Replacements in an antibody Fv designed against a tyrosine–tRNA ligase C-terminal-like domain

The target is a Bacteroidota protein annotated as containing a tyrosine–tRNA ligase SYY-like C-terminal domain, and the sequence here may be just one domain of it. The site combines an N-terminal helix and the following loop, which carry acidic and hydrophobic residues, with lysine-bearing strands and loops later in the chain.

Target sequence: MNIEERDLLDIFEGVPQFDIAKSDLEPGIQIIDLLAQKSKVFQSNGEARRMLQSNAVSINKLKVTADKVLKLDDLIKGKYILVQKGKKNYFLLKVV

Starting Fv: VH: QVHLQQSGAELMKPGASVKISCKATGYSFTYSKMEWVKQRPGHGLEWLGEIELLEGEIHYNEKFKGKATFTTDTSSNTAYMQLSSLTSEDSAVYYCSRGSQFGGIKYWGQGTSVTVSS VL: DIVMTQATPSIPVTPGESVSISCRSNKSLDLSGGNTRLYWFLQRPGQSPRLLIFRASVRFSGVPDRFSGSGSGTAFTLRISRVEAADVGIYFCLQDLENPATFGAGTKLELK

Here is the predicted structure of the unmutated complex.
Amino acid sequence: MNIEERDLLDIFEGVPQFDIAKSDLEPGIQIIDLLAQKSKVFQSNGEARRMLQSNAVSINKLKVTADKVLKLDDLIKGKYILVQKGKKNYFLLKVV
Amino acid sequence: QVHLQQSGAELMKPGASVKISCKATGYSFTYSKMEWVKQRPGHGLEWLGEIELLEGEIHYNEKFKGKATFTTDTSSNTAYMQLSSLTSEDSAVYYCSRGSQFGGIKYWGQGTSVTVSS
Amino acid sequence: DIVMTQATPSIPVTPGESVSISCRSNKSLDLSGGNTRLYWFLQRPGQSPRLLIFRASVRFSGVPDRFSGSGSGTAFTLRISRVEAADVGIYFCLQDLENPATFGAGTKLELK
């Protein structure tokens, strides 16, 4: 995806956001830890696991499974992760 | 600055078709969603549907399926809505509005008045 | 279709008053993580609508802080503190949780 950061921020305006520490991503982070522990996209590991198993979770518009490990290379513009939780429920993770 | 410029007012005869344009400036057209809304006195605002511009997916309000047709021209950053088989019930102000598939309606065009003479 | 109800069609106000406008849906508009799919718009006379509030309570950029939204589930309120002449117009709520997106009938704010 080759777009300007300004256009990206405008596209995501209105989407709930969470900050993620860069240090948490540098060694790689398991998807469930990212979405249920380091952010509150899910309220629990169990909820996250159930939705991942039902193929209802996307990262950067790609469906993912519970074995996904996210790294700095997965960031949009080195700063962002787009999470989709089911239908129409989007979250933006901002790496700080 | 985001701006949606719609085509001018239309006076139409029953049975005809009309095509309304909505030109977007100051914003990435490809990564947005264009929505269409009808406003009549006594009927409020009615959502006609949307076109997601990156993948071209279209969702019509079932009430207006067959009445309204959405198209786009990405080279000119313009969305179009065609209304077919016009009747007096199609007399209204029609708005385009812009959002994204991740966030909702944020900006509106100025409106296009369509009047269908009986 | 989700039905959006604004029970009050018109509210007369005096400049400087505070006013609340209600909107109800026949289905919860909540998604997890605070992503409630409820919007407020203002349409001034002779103008197109403009966005005031999204996610039930978040002000859109450039909207004065005297506008505030509240509510969740099926009941929502737009509050306008210290009403000004420029606030005259029709206020609509909108849901986009399910297609078709649907609007309330509007509440007209008028100066006395």
């Amino acid at each position: 995806m080759n777009i300007e950061e300004r256009d990206l921020l405008d596209i995501f305006e209105g989407v709930p956001q969470f900050d993620i520490a860069k240090s948490d991503l540098e060694p790689g982070i398991q998807i469930i830890d990212l979405l249920a522990q380091k952010s509150k996209v899910f309220q629990s590991n169990g909820e996250a696991r159930r939705m991942l198993q039902s193929n209802a979770v996307s990262i950067n518009k790609l469906k993912v499974t519970a074995d996904k490990v996210l790294k700095l290379d997965d960031l949009i513009k080195g700063k962002y992760i787009l999470v989709q939780k089911g239908k129409k429920n989007y979250f933006l993770l901002k790496v700080v | 600055q985001v701006h949606l410029q719609q085509s001018g007012a239309e006076l139409m005869k029953p049975g005809a078709s009309v095509k309304i344009s909505c030109k977007a400036t100051g914003y990435s057209f490809t990564y947005s969603k264009m929505e269409w809304v009808k406003q009549r006195p006594g009927h409020g605002l009615e959502w006609l549907g949307e076109i997601e511009l990156l993948e071209g997916e279209i969702h019509y309000n079932e009430k207006f399926k067959g009445k309204a047709t959405f198209t786009t021209d990405t080279s000119s950053n313009t969305a179009y809505m065609q209304l077919s088989s016009l009747t007096s019930e199609d007399s209204a102000v029609y708005y385009c509005s812009r959002g994204s598939q991740f966030g909702g309606i944020k900006y509106w065009g100025q409106g296009t008045s369509v009047t269908v003479s009986s | 279709d989700i039905v959006m109800t604004q029970a009050t069609p018109s509210i007369p106000v005096t400049p400087g008053e505070s006013v609340s406008i209600s909107c109800r849906s026949n289905k919860s508009l909540d998604l997890s993580g605070g992503n409630t799919r409820l919007y407020w718009f203002l349409q001034r006379p002779g103008q197109s609508p403009r966005l005031l509030i999204f996610r039930a309570s978040v002000r859109f950029s450039g909207v004065p802080d005297r506008f505030s939204g509240s509510g969740s589930g099926t009941a929502f309120t737009l509050r306008i503190s210290r009403v000004e002449a420029a606030d005259v117009g029709i206020y609509f709520c909108l849901q986009d949780l399910e297609n078709p997106a649907t609007f309330g009938a509007g509440t007209k704010l008028e100066l006395k």

All structures and effects on binding here are computed, not measured. Numbering runs sequentially along each chain. Binder residues are labelled VH or VL, and unlabelled residues are the target's. Each mutant is made from, and compared with, the best design so far, called the incumbent.

In the starting design, VH CDR-H1 and CDR-H3 face the target's helix around D7, D10 and I11. VL lies against G14 and P16 and reaches K85, K88 and N89.

The first mutant combines VH F102→M and VL G33→R. VH F102, in CDR-H3, rests against I11, F12, K61, L82 and Y90, while VL G33, in CDR-L1, grazes P16 and F91. The pair is predicted to destabilize the complex. No reliable pose emerges, so lost aromatic packing is only a possible cause.

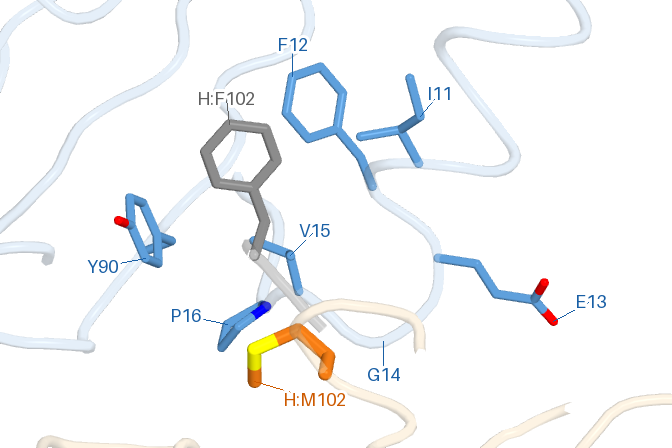
VH F102→M is laid onto the earlier pose, with the old side chain gray, the new one orange and target residues, including I11, F12 and Y90, blue. Dashes in these pictures mark polar contacts in a single prediction; the text counts only contacts that most of the models share.

VH G104→I comes with VL S32→D. VH G104, in CDR-H3, has no lasting contact, and VL S32, in CDR-L1, hydrogen-bonds to K85 and N89. Together they are predicted to stabilize the complex, and this mutant becomes the incumbent. VH I104 lies against E13. VL D32 forms a salt bridge with K85, keeps the backbone hydrogen bond to N89 and packs against N89 and F91. Elsewhere, VH Y107 gains a hydrogen bond to D10 and VL N35 loses one to N89. Charge pairing and added packing may both help.

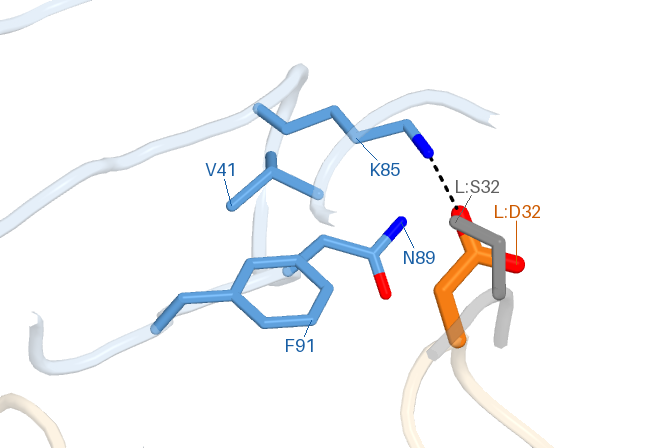
VL S32→D is shown with target V41, K85, N89 and F91.

VL N35→Q lengthens a CDR-L1 residue that leans on P16. The predicted effect is to destabilize the complex. The glutamine keeps P16 and hydrogen-bonds to N89 and the Y90 backbone, but VL D32 loses its packing and VL L97 its backbone bond to K88. The longer side chain seems to gain its bonds at its neighbours' expense.

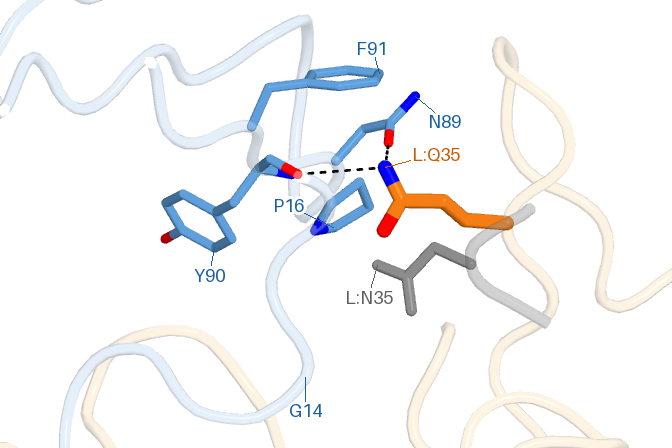
VL N35→Q appears beside target P16, N89 and Y90.

VH F102→Y adds a hydroxyl to the ring that sits among I11, F12, K61, L82 and Y90. This is predicted to destabilize the complex. Tyrosine touches the same residues, although VL D32 loses its packing and VL R55 leaves P16. A polar group may be costly in this largely hydrophobic patch, or may nudge the Fv out of place.

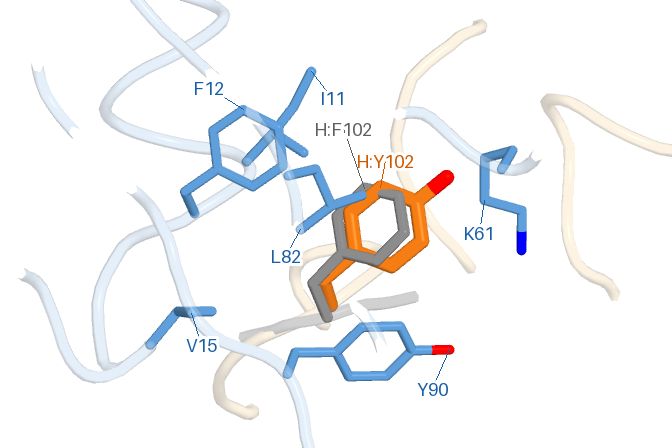
VH F102→Y is drawn among target I11, F12, K61, L82 and Y90.

VH F102→S and VH G103→K replace that same ring and the adjacent glycine, which brushes I11, E13 and V15. They are predicted to destabilize the complex greatly. The serine retains only Y90, and the lysine forms a salt bridge with E13 as VH I104 loses contact there. The new charge pair probably cannot repay the lost hydrophobic packing, though removing the glycine could also strain the loop.

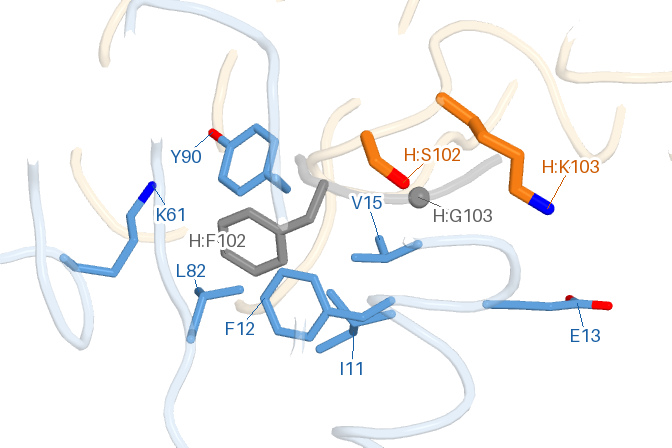
VH F102→S and VH G103→K are shown with target I11, F12, E13 and Y90.

In the next mutant, VH S28→Y accompanies VH S100→D. VH S28, in CDR-H1, scarcely reaches D7, whereas VH S100, in CDR-H3, sits against I11 and hydrogen-bonds to its backbone. The complex is predicted to be strongly destabilized, and its pose is uncertain. An aspartate near D10 and E13 may be repelled, but the bulky tyrosine could contribute too.

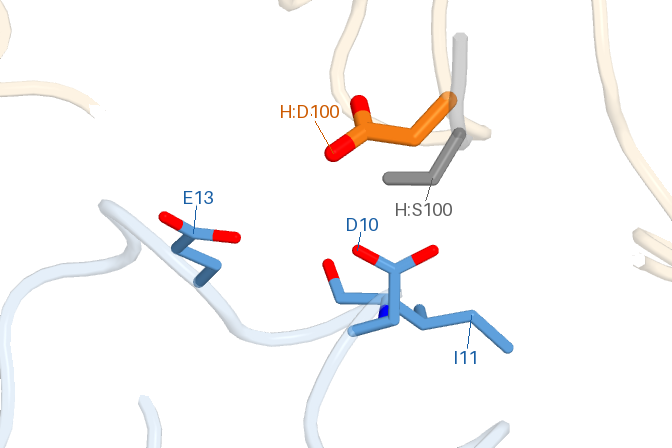
VH S100→D appears with target D10, I11 and E13.

VH R98→M is paired with VL G33→R. In the incumbent, VH R98, at the base of CDR-H3, has no persistent contact, and VL G33 lightly touches P16 and F91. Predicted stability is about unchanged, so the incumbent stays. The methionine finds no steady partner. VL R33 spreads over P16, F18, K40 and F91 and bonds to the K40 backbone, while VL L31 and VL D32 lose some packing, so gains and losses may cancel. Since the arginine is tolerated here, VH F102→M looks the likelier problem in the first mutant.

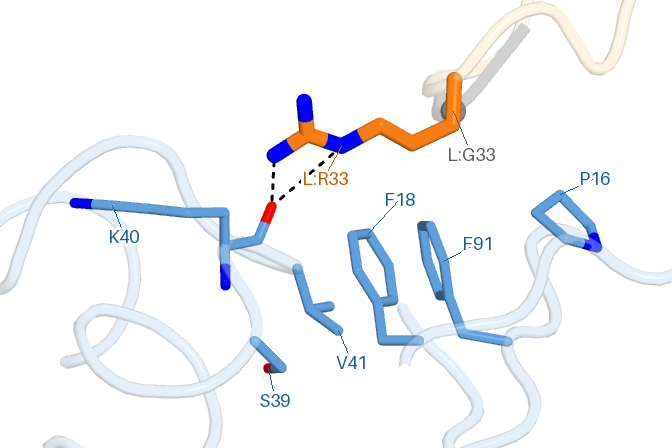
VL G33→R is drawn with target P16, F18, K40 and F91.

VH Q101→R alters a CDR-H3 residue in glancing contact with K61 and Y90. It is predicted to destabilize the complex severely. The arginine makes a backbone-to-backbone hydrogen bond with I11 but brings its positive charge close to K61, and VH K106 and VH Y107 lose hydrogen bonds to D10. Repulsion that unsettles the loop is a plausible explanation.

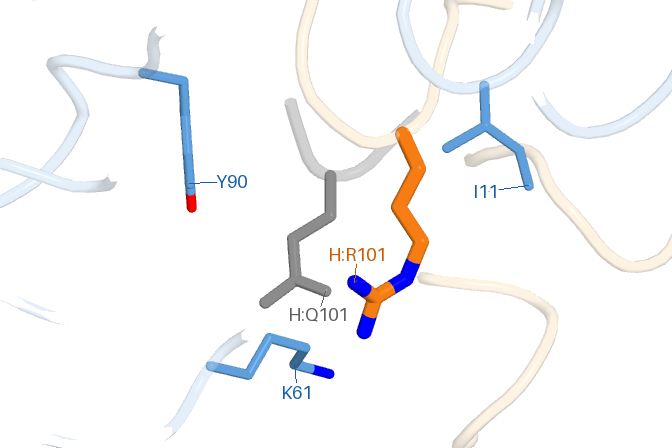
VH Q101→R is shown near target I11, K61 and Y90.

VH K106→N and VL D32→H replace two charged residues. VH K106, in CDR-H3, forms salt bridges with D10 and E13 and bonds to the D10 backbone, while VL D32 pairs with K85 and contacts N89 and F91. This mutant is predicted to destabilize the complex. The asparagine offers only a hydrogen bond to E13, and the histidine packs and hydrogen-bonds with E47 and K85. The pose shifts, and VH S100 loses I11. Neutral hydrogen bonds appear to be poor substitutes for the salt bridges at one or both positions.

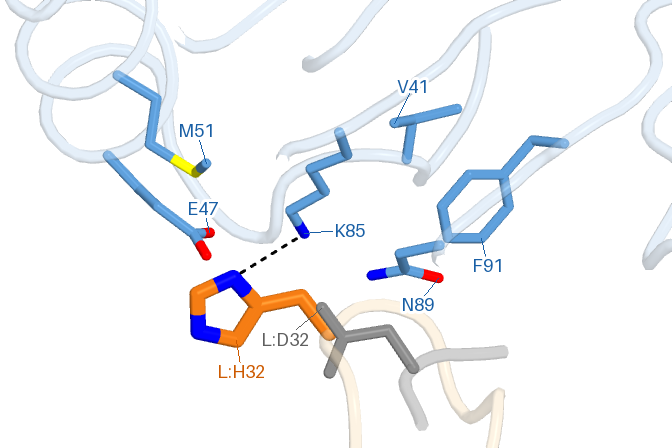
VL D32→H appears among target E47, K85, N89 and F91.

VL F54→K changes a framework residue that lies against G14. The replacement is predicted to destabilize the complex by a wide margin. There is no dependable pose to inspect, but a flat ring probably covers the exposed backbone at a glycine better than a flexible, charged chain does.

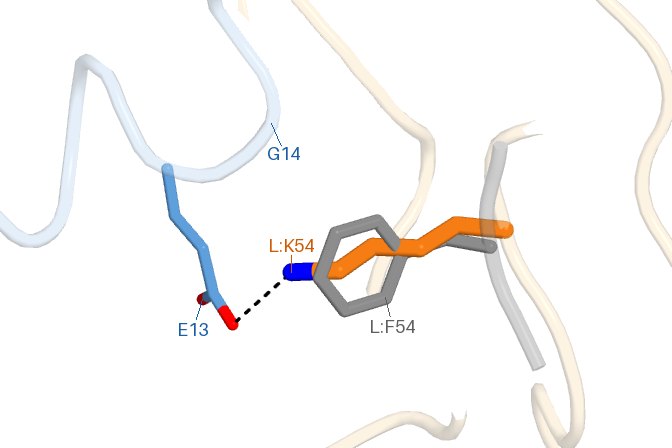
VL F54→K is drawn beside target E13 and G14.

VL L97→Y affects a CDR-L3 residue whose backbone hydrogen-bonds to K88. It is predicted to stabilize the complex and is carried forward in the new incumbent. The tyrosine only skims K88 in this model, so the contacts do not explain the gain.

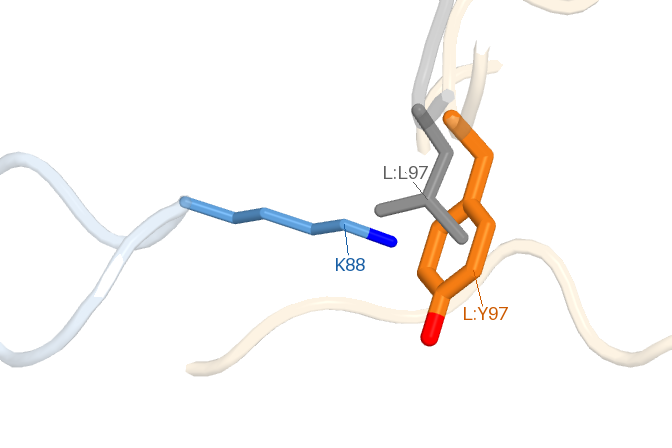
VL L97→Y is shown with target K88.

VH F102→L and VH K106→S replace the ring in the hydrophobic patch and the lysine bridging D10 and E13. The combination is predicted to destabilize the complex greatly. Leucine still reaches I11, F12, L82 and Y90 and adds a backbone bond to I11, but the serine holds no steady contact, and VH S100 again loses I11. The missing salt bridges are a likely cost, though leucine may also fill the patch less well.

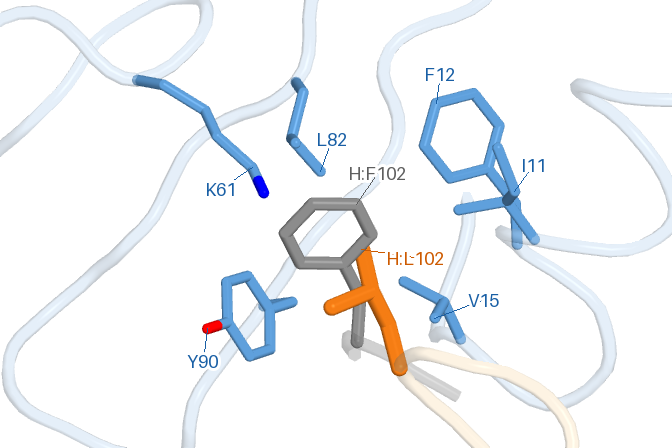
VH F102→L appears among target I11, F12, L82 and Y90.

VH Y27→F and VH Y31→M both fall in CDR-H1. VH Y27 packs against D7 and D10 and hydrogen-bonds to D10, while VH Y31 rests on I3 and I11. The pair is predicted to stabilize the complex, making this mutant the incumbent. The phenylalanine only brushes the two aspartates, the methionine keeps I11, and VL F54 gains contact with E13. Smaller, less polar side chains may let the Fv settle better, but the thinner local contacts give no clear reason, and neither replacement can be credited alone.

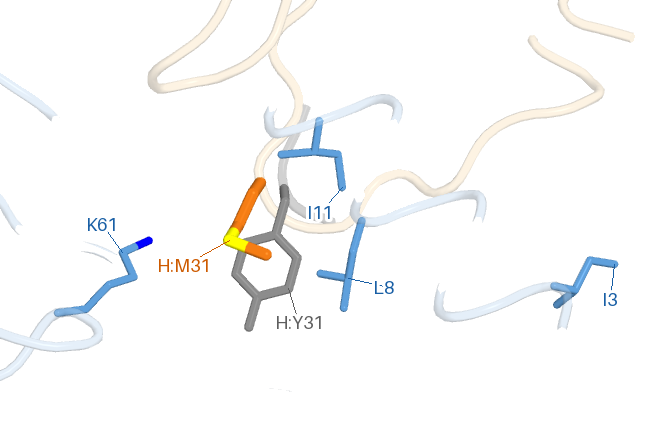
VH Y31→M is drawn with target I3, L8, I11 and K61.

VH S100→I replaces the serine that touches I11 and bonds to its backbone. The complex is predicted to be destabilized. Isoleucine still packs against I11 but cannot make that hydrogen bond, and VH Y107 loses its bond to D10. Despite some added packing by VH M31 and VH F102, the position seems to suit a small hydrogen-bond donor, which also fits the earlier aspartate mutant.

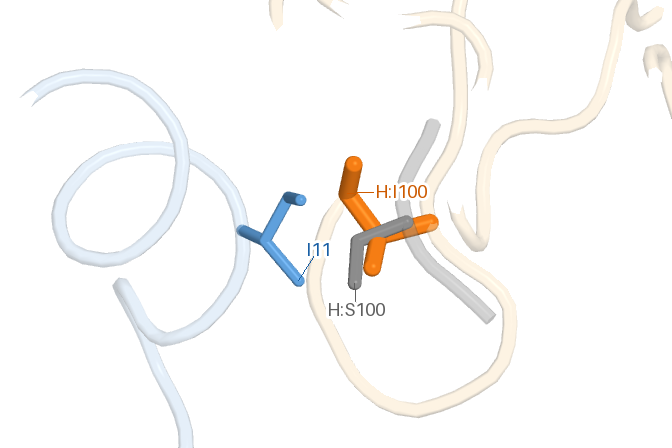
VH S100→I is shown beside target I11.

VL G33→Q comes with VL F60→I. VL G33 has marginal contact with P16 and F91, as VL F60, in CDR-L2, has with E13. These replacements are predicted to destabilize the complex strongly. The glutamine packs against P16, F18 and F91, and the isoleucine remains at the fringe of E13, but VH K106 loses both its salt bridge and its hydrogen bond to D10. That loss may be the main cost. The earlier tolerance of VL R33 casts some suspicion on VL F60→I, although it is never tested alone.

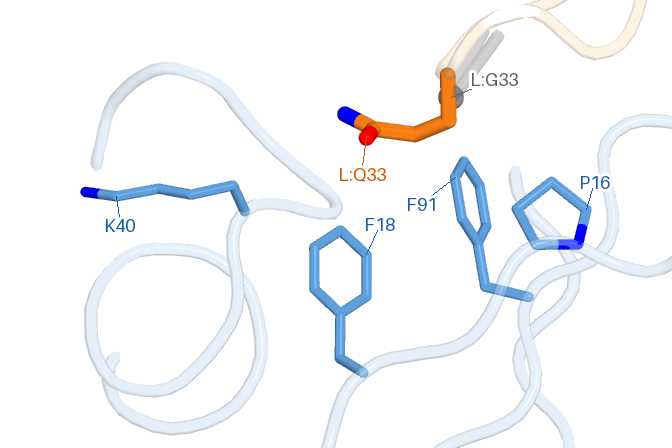
VL G33→Q appears with target P16, F18, K40 and F91.

The best design overall carries VH Y27→F, VH Y31→M, VH G104→I, VL S32→D and VL L97→Y. Together they are predicted to stabilize the complex greatly relative to the start, and the interface is modelled with confidence.

Final Fv: VH: QVHLQQSGAELMKPGASVKISCKATGFSFTMSKMEWVKQRPGHGLEWLGEIELLEGEIHYNEKFKGKATFTTDTSSNTAYMQLSSLTSEDSAVYYCSRGSQFGIIKYWGQGTSVTVSS VL: DIVMTQATPSIPVTPGESVSISCRSNKSLDLDGGNTRLYWFLQRPGQSPRLLIFRASVRFSGVPDRFSGSGSGTAFTLRISRVEAADVGIYFCLQDYENPATFGAGTKLELK

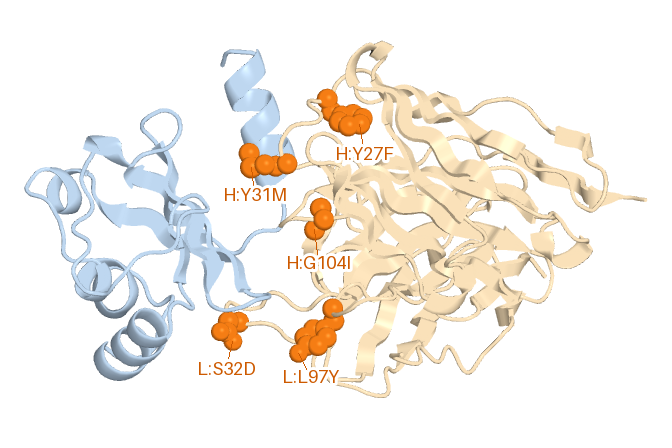
The whole final complex is shown with the target pale blue, the binder pale orange and the side chains that differ from the start as orange spheres.

Against this target, the predictions favor a CDR-H3 with phenylalanine at VH 102, covering I11, F12, L82 and Y90, a small hydrogen-bond donor at VH 100 for the I11 backbone, and lysine at VH 106 for D10 and E13. In the final model, VH R98 and VH Y107 also engage D10. On the other chain, they favor an aromatic ring at VL 54 over G14 and, for unclear reasons, tyrosine at VL 97. Aspartate at VL 32, facing K85, and isoleucine at VH 104, against E13, are favored as a pair, as are the nonpolar VH F27 and VH M31.

The predictions disfavor a positive charge at VH 101 near K61, lysine at VL 54 and the longer glutamine at VL 35. Every mutant that replaces VH S100, VH F102 or VH K106 is predicted to destabilize the complex, though the lysine is only ever changed alongside another residue. Extra contacts from VL 33 or VL 35 bring no predicted gain in these mutants, where existing contacts are lost at the same time.